The binder covers a patch of the gliding motility regulatory protein from Variovorax where helices meet several loops. The helices offer leucine, valine, alanine and methionine side chains, while the loops expose backbone groups and charged residues, many of them acidic. A 63-residue minibinder lies across this surface with two helices. All structures and binding outcomes described here come from computation, not from measurement.

Target sequence: MTNEPPSSAQQQRKLRVLLVEDDADTLATTLGLLEAMGHWATGVRSAEAAIARFFEGAFDIVMVDIGLPALSGRDFAERLLRDHRVPIVFVTGQAEPAEAMPGTEWLRKPYAVEQLAEVLERSTAQ

Starting binder sequence: MTERERERERERMKDRLLVVHLAAIREFLATGGNADSVAALSEANQTLMAHVMMVHPIRKALQ

This is the structural model for those sequences.
């Protein structure tokens, strides 16, 4: 009998994720998902809080909802990448723009677990 | 149905979806992420996200 191996979501290397999401329930469930996948995840509800929390080397990847109120996820990413080098995943409910910001990836909502695992692996590959 | 009643129904639905999401997380962990548990967690996650996107149209319009 051949046992099905665990999905790639469980086999992925452990990442330190900064998650930026203004909806408290979505933030909580996404943190739970990332932790179930084996990652360390820190959640904040605004771009301003993310900027205050971020320092070089603290995180392997940033996930940010592009539609944040006030300071948008795009504006946040531009400010962050001016001074730092970190992979960024934009989470969006709309189609991806034709021209992507260098060093960033897009994850369209609603997404499957495998899509999240793939984007995290792709974004943090050497 | 009043707007206040409609908002309460949206919150009750979100609460139910959160319970389903938690159960799917537990199954995912219990099975080590087998295909069925991954599919269930994906559906729970996608359903919750779609619900949140539907009840927050201002955010959706700005994305």
């Amino acid at each position: 009998m051949t046992n099905e191996p665990p999905s790639s979501a469980q086999q992925q290397r452990k990442l330190r994720v900064l998650l930026v999401e203004d909806d408290a329930d979505t933030l909580a469930t996404t943190l739970g998902l990332l932790e179930a996948m084996g990652h360390w995840a820190t959640g904040v509800r605004s771009a301003e809080a993310a900027i205050a929390r971020f320092f070089e080397g603290a995180f392997d990847i940033v996930m940010v909802d592009i539609g944040l109120p006030a300071l948008s996820g795009r504006d946040f990413a531009e400010r962050l990448l001016r001074d730092h080098r970190v992979p960024i995943v934009f989470v969006t409910g709309q189609a991806e723009p034709a021209e992507a910001m260098p060093g960033t990836e897009w994850l369209r909502k609603p997404y499957a677990v495998e899509q999240l695992a793939e984007v995290l692996e792709r974004s943090t590959a050497q | 149905m009043t707007e206040r009643e409609r908002e309460r129904e949206r919150e009750r639905m979100k609460d139910r979806l959160l319970v389903v999401h938690l159960a799917a997380i537990r199954e995912f962990l219990a099975t080590g992420g087998n295909a069925d548990s991954v599919a269930a967690l994906s559906e729970a996650n996608q359903t919750l996200m779609a619900h949140v996107m539907m009840v927050h149209p201002i955010r959706k319009a700005l994305q």

Each design is made from the parent, meaning the best design so far, and is compared with it.

The first design combines H21F, F28Y and A35S. In the binder's first helix, His21 rests on target Thr29 and Phe28 on target Gln10 and Ala36, while Ala35 in the second helix grazes target Glu4. Under these mutations, predicted affinity goes up, and this design becomes the parent. Phe21 stays on Thr29, Tyr28 lies against target Ala36 and Met37, and Ser35 finds no lasting partner. Binder Leu18 leaves target Asp25. Better aromatic packing may contribute, but this comparison cannot credit any one mutation.

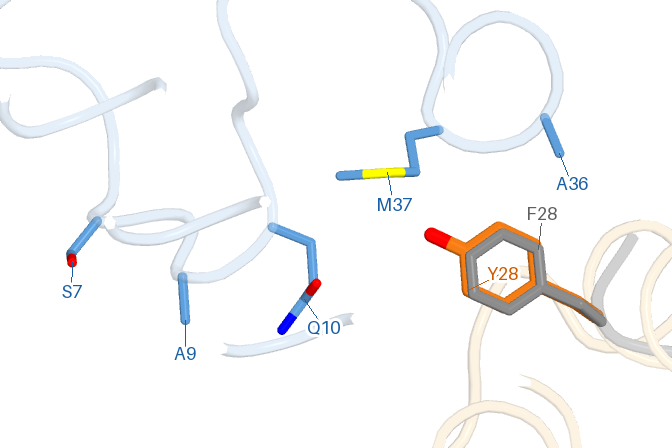
F28Y, with the old side chain in gray, the new one in orange, and target residues including Gln10, Ala36 and Met37 in blue. Each close-up shows one of several predicted models, with close polar atoms joined by dashes; some don't hold up in repeat predictions, and the text doesn't count them.

M49I changes a methionine in the second helix that lies along the target loop of Lys109, Pro110 and Tyr111. Engineered into the parent, the mutation greatly loosens predicted binding. The variant cannot be placed reliably on the target, so its contacts are unknown. Isoleucine is shorter and branches near the backbone, and it may follow the loop less easily than flexible methionine.

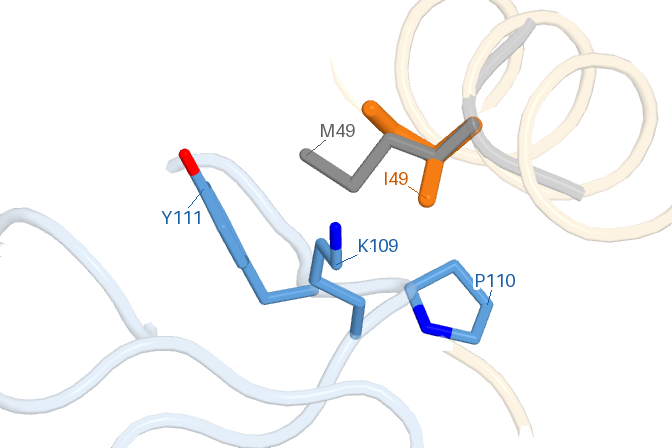
M49I, overlaid on the parent's pose, beside target Lys109, Pro110 and Tyr111.

H56R replaces a histidine, farther along the second helix, that has no consistent contact with the target. The binder carrying it is predicted to outperform the parent, and the mutation is carried forward. Arg56 lies against target Asp23 and forms a salt bridge with it. A long, positively charged side chain probably reaches this acidic loop where the shorter, mostly neutral histidine does not.

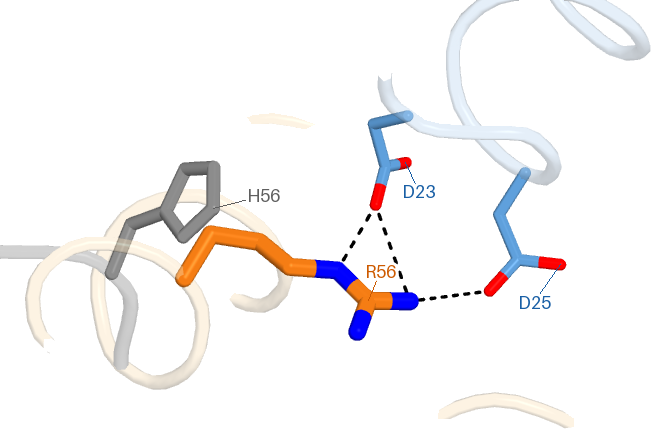
H56R with target Asp23 and Asp25.

V38L enlarges a valine, early in the second helix, that sits against target Val113 and Glu114. With this mutation, affinity is expected to stay about where it is, and the parent keeps valine. Leu38 touches the same residues, while binder Ser42 loses its packing against target Ala112. The site seems to accept a slightly larger hydrophobic group without rewarding it.

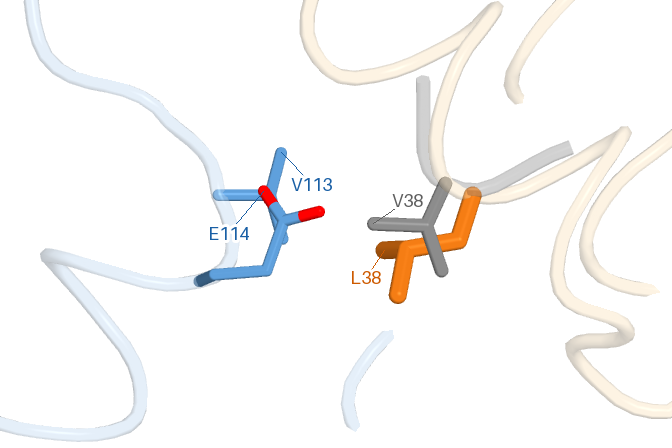
V38L with target Val113 and Glu114.

L29R, M49I and K60R come together in the next design. Binder Leu29, in the first helix, contacts target Ala36; Met49 covers the target's Lys109 to Tyr111 loop; and Lys60, near the binder's end, brushes target Asp22 and Gly67. Next to the parent, this variant is predicted to bind worse, and it is set aside. Arg29 only skims target Gly32, Glu35 and Ala36, and Arg60 only skims target Pro69. Ile49 keeps the methionine's partners here. Lost hydrophobic packing at Ala36 may be part of the cost, though the effects cannot be separated.

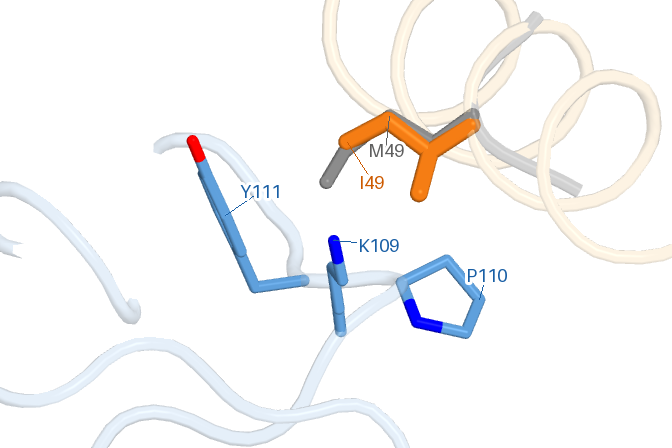
M49I with target Lys109, Pro110 and Tyr111.

N45Y replaces an asparagine in the second helix that hydrogen bonds to the backbone of target Tyr111. Under this mutation, computed affinity drops sharply. Tyr45 nestles against target Thr29, Leu33 and Tyr111 and hydrogen bonds to Thr30 and Tyr111, and binder Phe21 gains contact with Leu33. However, the original backbone bond is gone, and binder Met49 shifts from target Lys109 and Tyr111 toward Thr26 and Thr29. The ring appears to make its contacts at the expense of a better arrangement along the loop.

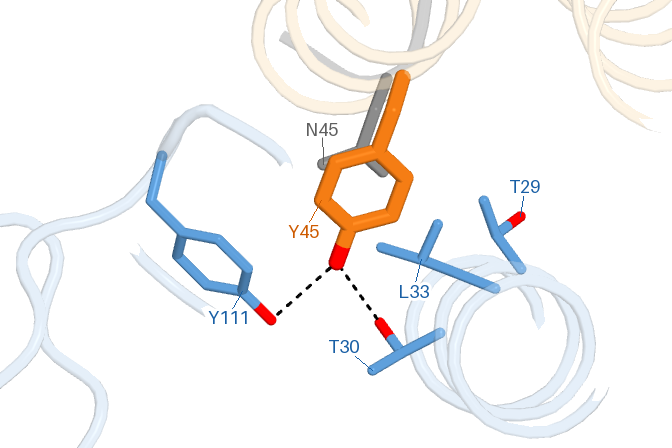
N45Y among target Thr29, Thr30, Leu33 and Tyr111.

V38A trims the binder valine that meets target Val113 and Glu114. Introduced into the parent, it weakens modelled binding by a wide margin. Ala38 hardly reaches Val113. Elsewhere, binder Tyr28 loses a hydrogen bond that it makes to target Gln10 in the current parent, and binder Arg59 gains a salt bridge to target Asp22. A methyl group is probably too small to cover this spot.

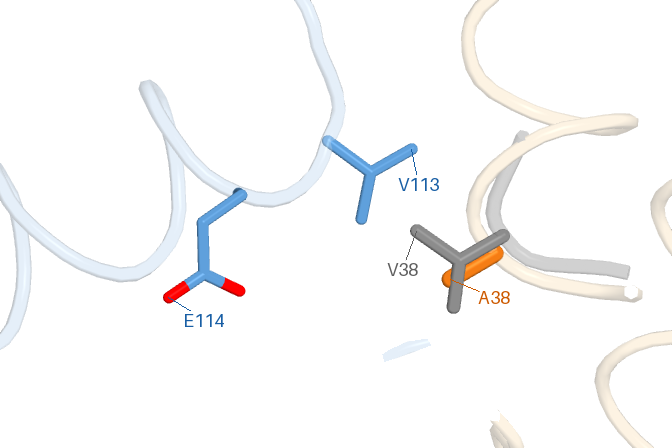
V38A beside target Val113 and Glu114.

K14Y, F21T and V38N alter both helices. Binder Lys14 forms a salt bridge with target Asp25, Phe21 leans on target Thr29, and Val38 on target Val113 and Glu114. The binder carrying all three is predicted to fall far short of the parent. No dependable bound arrangement emerges. Removing a charge pair, shrinking an aromatic residue and making a hydrophobic position polar could each be responsible.

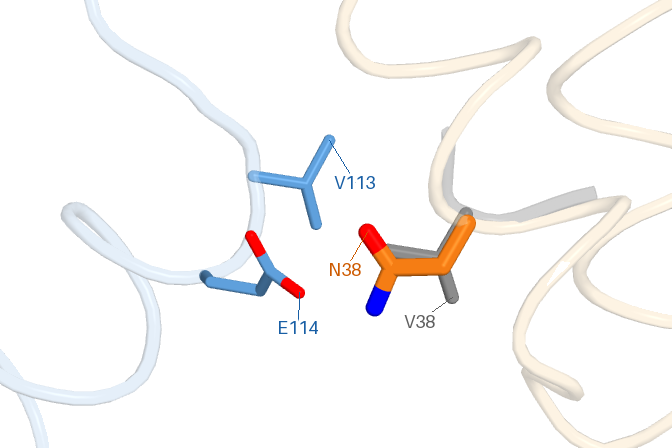
V38N with target Val113 and Glu114.

V52R puts arginine in place of a second-helix valine that only grazes target Asp23 and Thr26. With this change, predicted affinity stays about level, and the parent is retained. Arg52 settles against Thr26 but forms no salt bridge with the nearby acidic residues, which may be why the added charge brings no clear benefit.

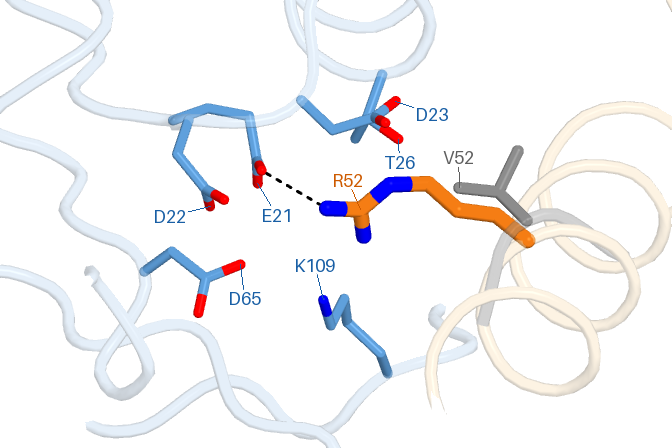
V52R with target residues including Asp22, Asp23, Thr26 and Asp65.

V52N gives the same binder valine, at the fringe of target Asp23 and Thr26, a small polar replacement. Compared with the parent, the variant is predicted to bind better, and it becomes the new parent. Asn52 hydrogen bonds to Thr26. Its short amide seems well placed to turn a marginal contact into a specific one.

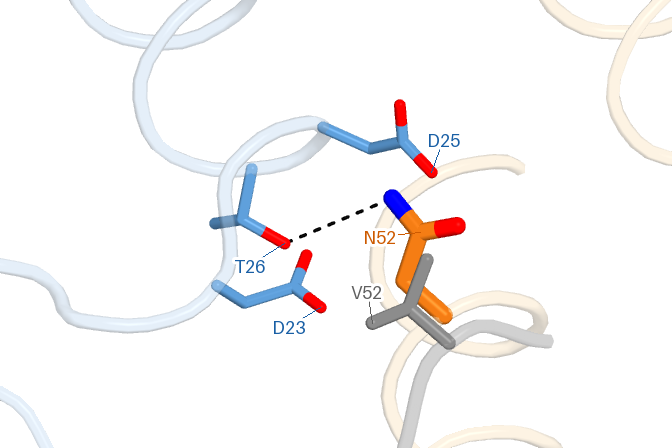
V52N with target Asp23, Asp25 and Thr26.

M49I is now made in the parent containing Asn52, where binder Met49 still spans target Lys109, Pro110 and Tyr111. Under this mutation, predicted affinity falls steeply. As with the earlier single mutation, the binder's position is uncertain. The preference for methionine evidently persists after the changes farther along the helix.

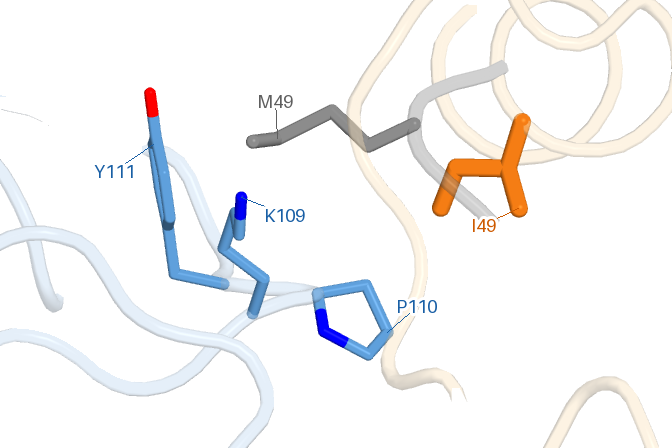
M49I beside the target loop residues Lys109, Pro110 and Tyr111.

V38L, N45Y and M49I are combined along the second helix. In the parent, Val38 meets target Val113 and Glu114, Asn45 bonds to the backbone of target Tyr111, and Met49 lies on the same loop. Built into the parent, the mutations loosen predicted binding severely. Tyr45 contacts target Thr29, Leu33, Tyr111 and Val113, with a hydrogen bond to Tyr111, but Leu38 has no stable contact and Ile49 keeps only target Pro110. Binder Tyr28 also loses target Gln10 and Met37, suggesting that the disturbance spreads to the first helix.

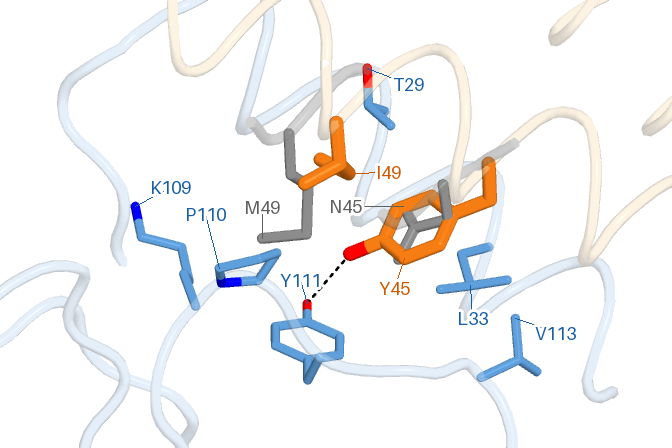
N45Y and M49I with target Thr29, Leu33, Lys109, Pro110, Tyr111 and Val113.

Y28W enlarges the first-helix tyrosine that hydrogen bonds to target Gln10 and fits against Gln10, Ala36 and Met37. The binder carrying it is predicted to underperform the parent by a large margin. There is no trustworthy model of its contacts. The bulkier double ring may not fit this space, and it lacks the tyrosine hydroxyl.

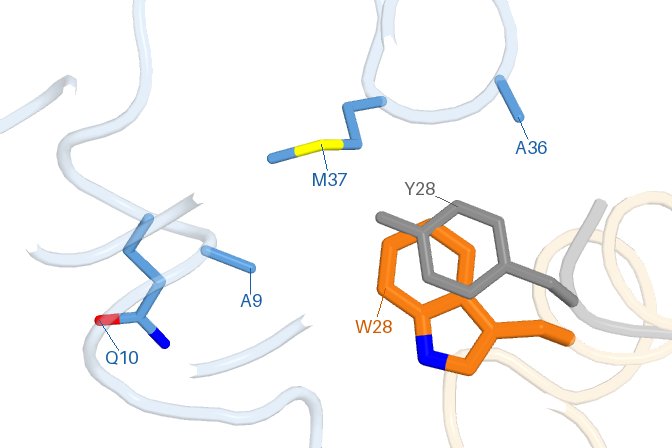
Y28W with target Ala9, Gln10, Ala36 and Met37.

L41W changes a second-helix leucine that sits against the hydrophobic pair of target Leu33 and Val113. With tryptophan here, affinity is expected to decrease greatly. The complex cannot be modelled with confidence. A plausible reason is that leucine already fills the available room, so a much larger group would hold the binder off the surface.

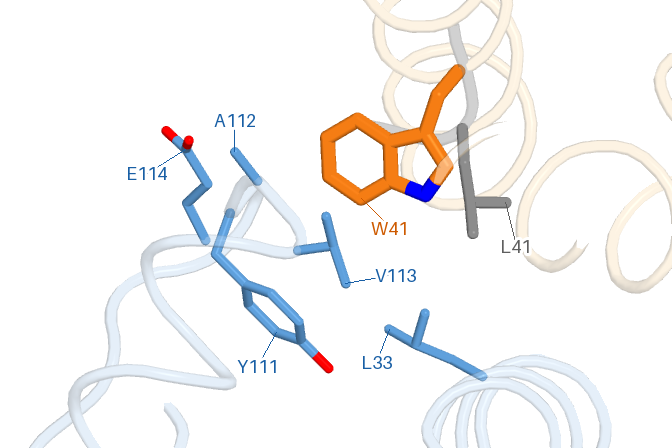
L41W with target residues including Leu33, Tyr111 and Val113.

A40L, S42N and M49I all fall in the second helix. Binder Ala40 has no regular target partner. Ser42 touches target Ala112 and hydrogen bonds to Glu114 and the Val113 backbone, and binder Met49 covers target Lys109 to Tyr111. Next to the parent, the variant is computed to bind far worse. Leu40 stays unengaged and Asn42 reproduces the serine's contacts, but Ile49 loses Tyr111, and binder Tyr28 loses target Gln10 and Met37. M49I is the likeliest cause given its behavior alone, although the other two mutations are not tested separately.

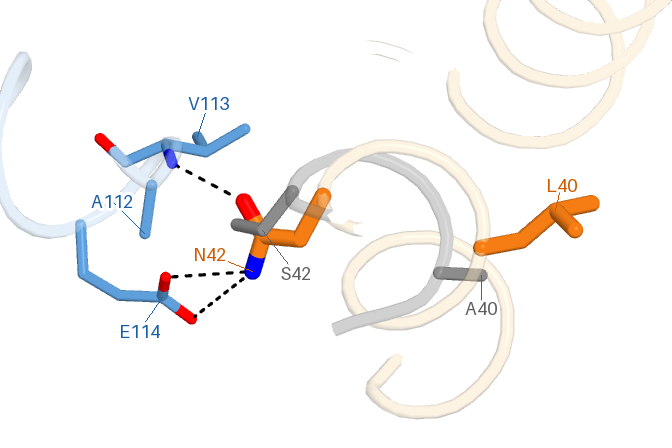
S42N and A40L with target Ala112, Val113 and Glu114.

Y28F, N52I and R56K each change a residue with a polar contact. Binder Tyr28 hydrogen bonds to target Gln10, Asn52 bonds to target Thr26, and Arg56 in this parent pairs with target Asp22. Under the three mutations, predicted affinity holds roughly steady, and the parent stays. Phe28 touches target Gln10 and Ala36 without the hydrogen bond or the Met37 contact, Ile52 rests on target Asp25, and Lys56 keeps the salt bridge. New packing of binder Ile25 on target Leu33 and binder Ser42 on target Val113 may help balance the losses.

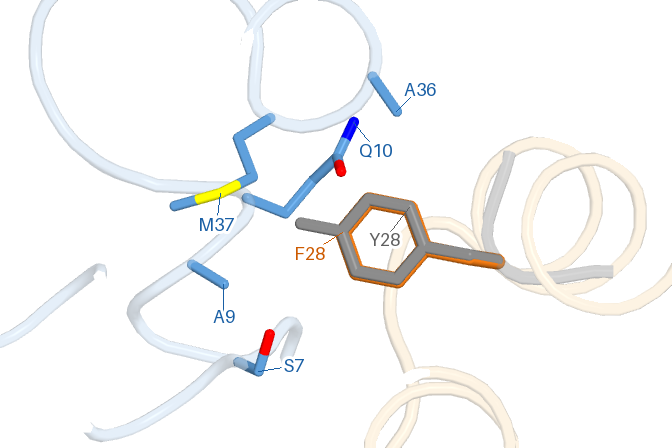
Y28F with target residues including Gln10, Ala36 and Met37.

N45W puts tryptophan where the binder's asparagine bonds to the backbone of target Tyr111. Engineered into the parent, it greatly weakens predicted binding, and no reliable placement is found. Together with the tyrosine result, this suggests that the site suits a compact hydrogen-bonding group much more than a large ring.

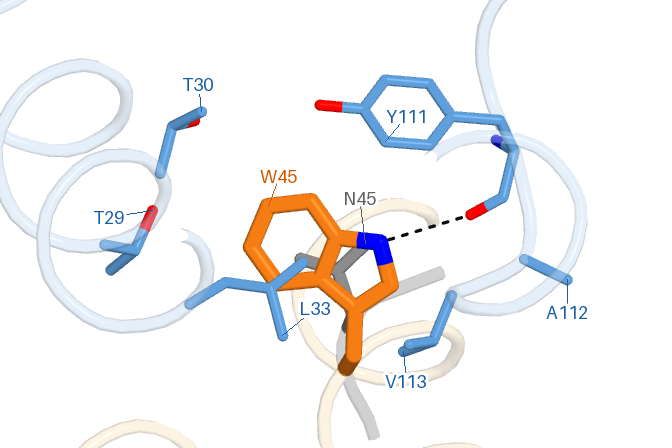
N45W with target residues including Thr29, Thr30, Leu33 and Tyr111.

Y28F on its own removes just the hydroxyl from the binder tyrosine that meets target Gln10, Ala36 and Met37. The binder carrying it is predicted to underperform the parent. Phe28 lies against target Ala9, Gln10 and Ala36, but the Gln10 hydrogen bond and Met37 contact disappear. Binder Ser42 gains packing on target Val113 and binder Arg56 a salt bridge to target Asp23, while binder Met53 leaves target Pro110. The hydroxyl therefore seems useful, and N52I and R56K together apparently offset its loss in the earlier combination.

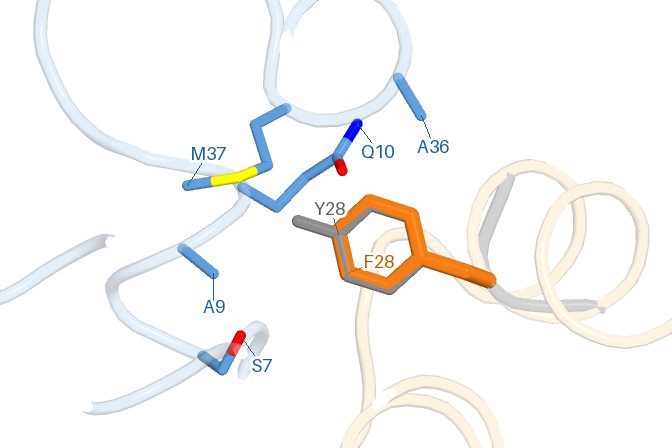
Y28F beside target Ser7, Ala9, Gln10, Ala36 and Met37.

S35Q lengthens a serine at the start of the second helix, which in this parent hydrogen bonds to target Glu4. With glutamine here, affinity is expected to stay about the same, and the mutation is not kept. Gln35 makes no persistent contact, so the bond to Glu4 probably contributes little.

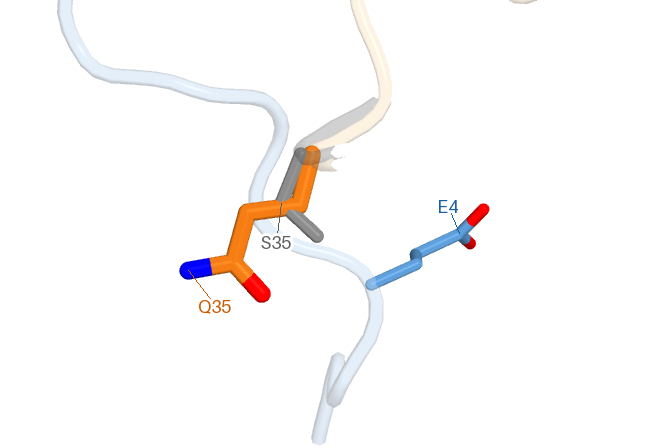
S35Q with target Glu4.

The best design overall carries H21F, F28Y, A35S, V52N and H56R. It is predicted to bind far better than the starting binder, and its interface is modelled with confidence.

Final binder sequence: MTERERERERERMKDRLLVVFLAAIREYLATGGNSDSVAALSEANQTLMAHNMMVRPIRKALQ

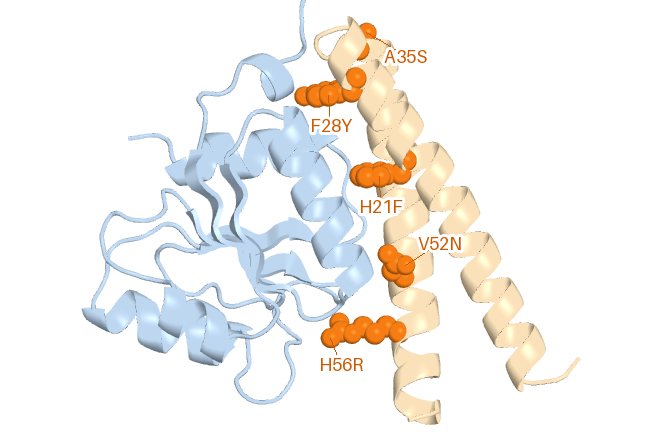
The whole final complex, with the target in pale blue, the binder in pale orange, and side chains that differ from the start as orange spheres.

The predictions favor a binder whose second helix fits closely along target Lys109 to Glu114. That means a medium hydrophobic residue at binder position 38, either valine or leucine, and leucine at 41 against target Leu33 and Val113. It also means asparagine at 45 to bond with the target Tyr111 backbone, and flexible methionine at 49 to lie along the loop. Binder Ser42 and Gln46 contact this stretch too, though their individual value is untested. On the first helix, tyrosine is preferred at 28, where it combines packing on target Ala36 and Met37 with a hydrogen bond to Gln10.

Toward the target's acidic loop, the predictions favor a positive side chain at binder position 56, within reach of target Asp22 or Asp23, and asparagine at 52 facing target Thr26. Lysine at 56 and isoleucine at 52 appear workable, but are seen only in combination. The changes to avoid are large aromatic rings at 41 and 45, tryptophan at 28, alanine at 38 and isoleucine at 49. The single mutations that improve predicted binding both give a polar partner to a residue that was hardly engaged, and leave the closely fitted center of the interface as it is.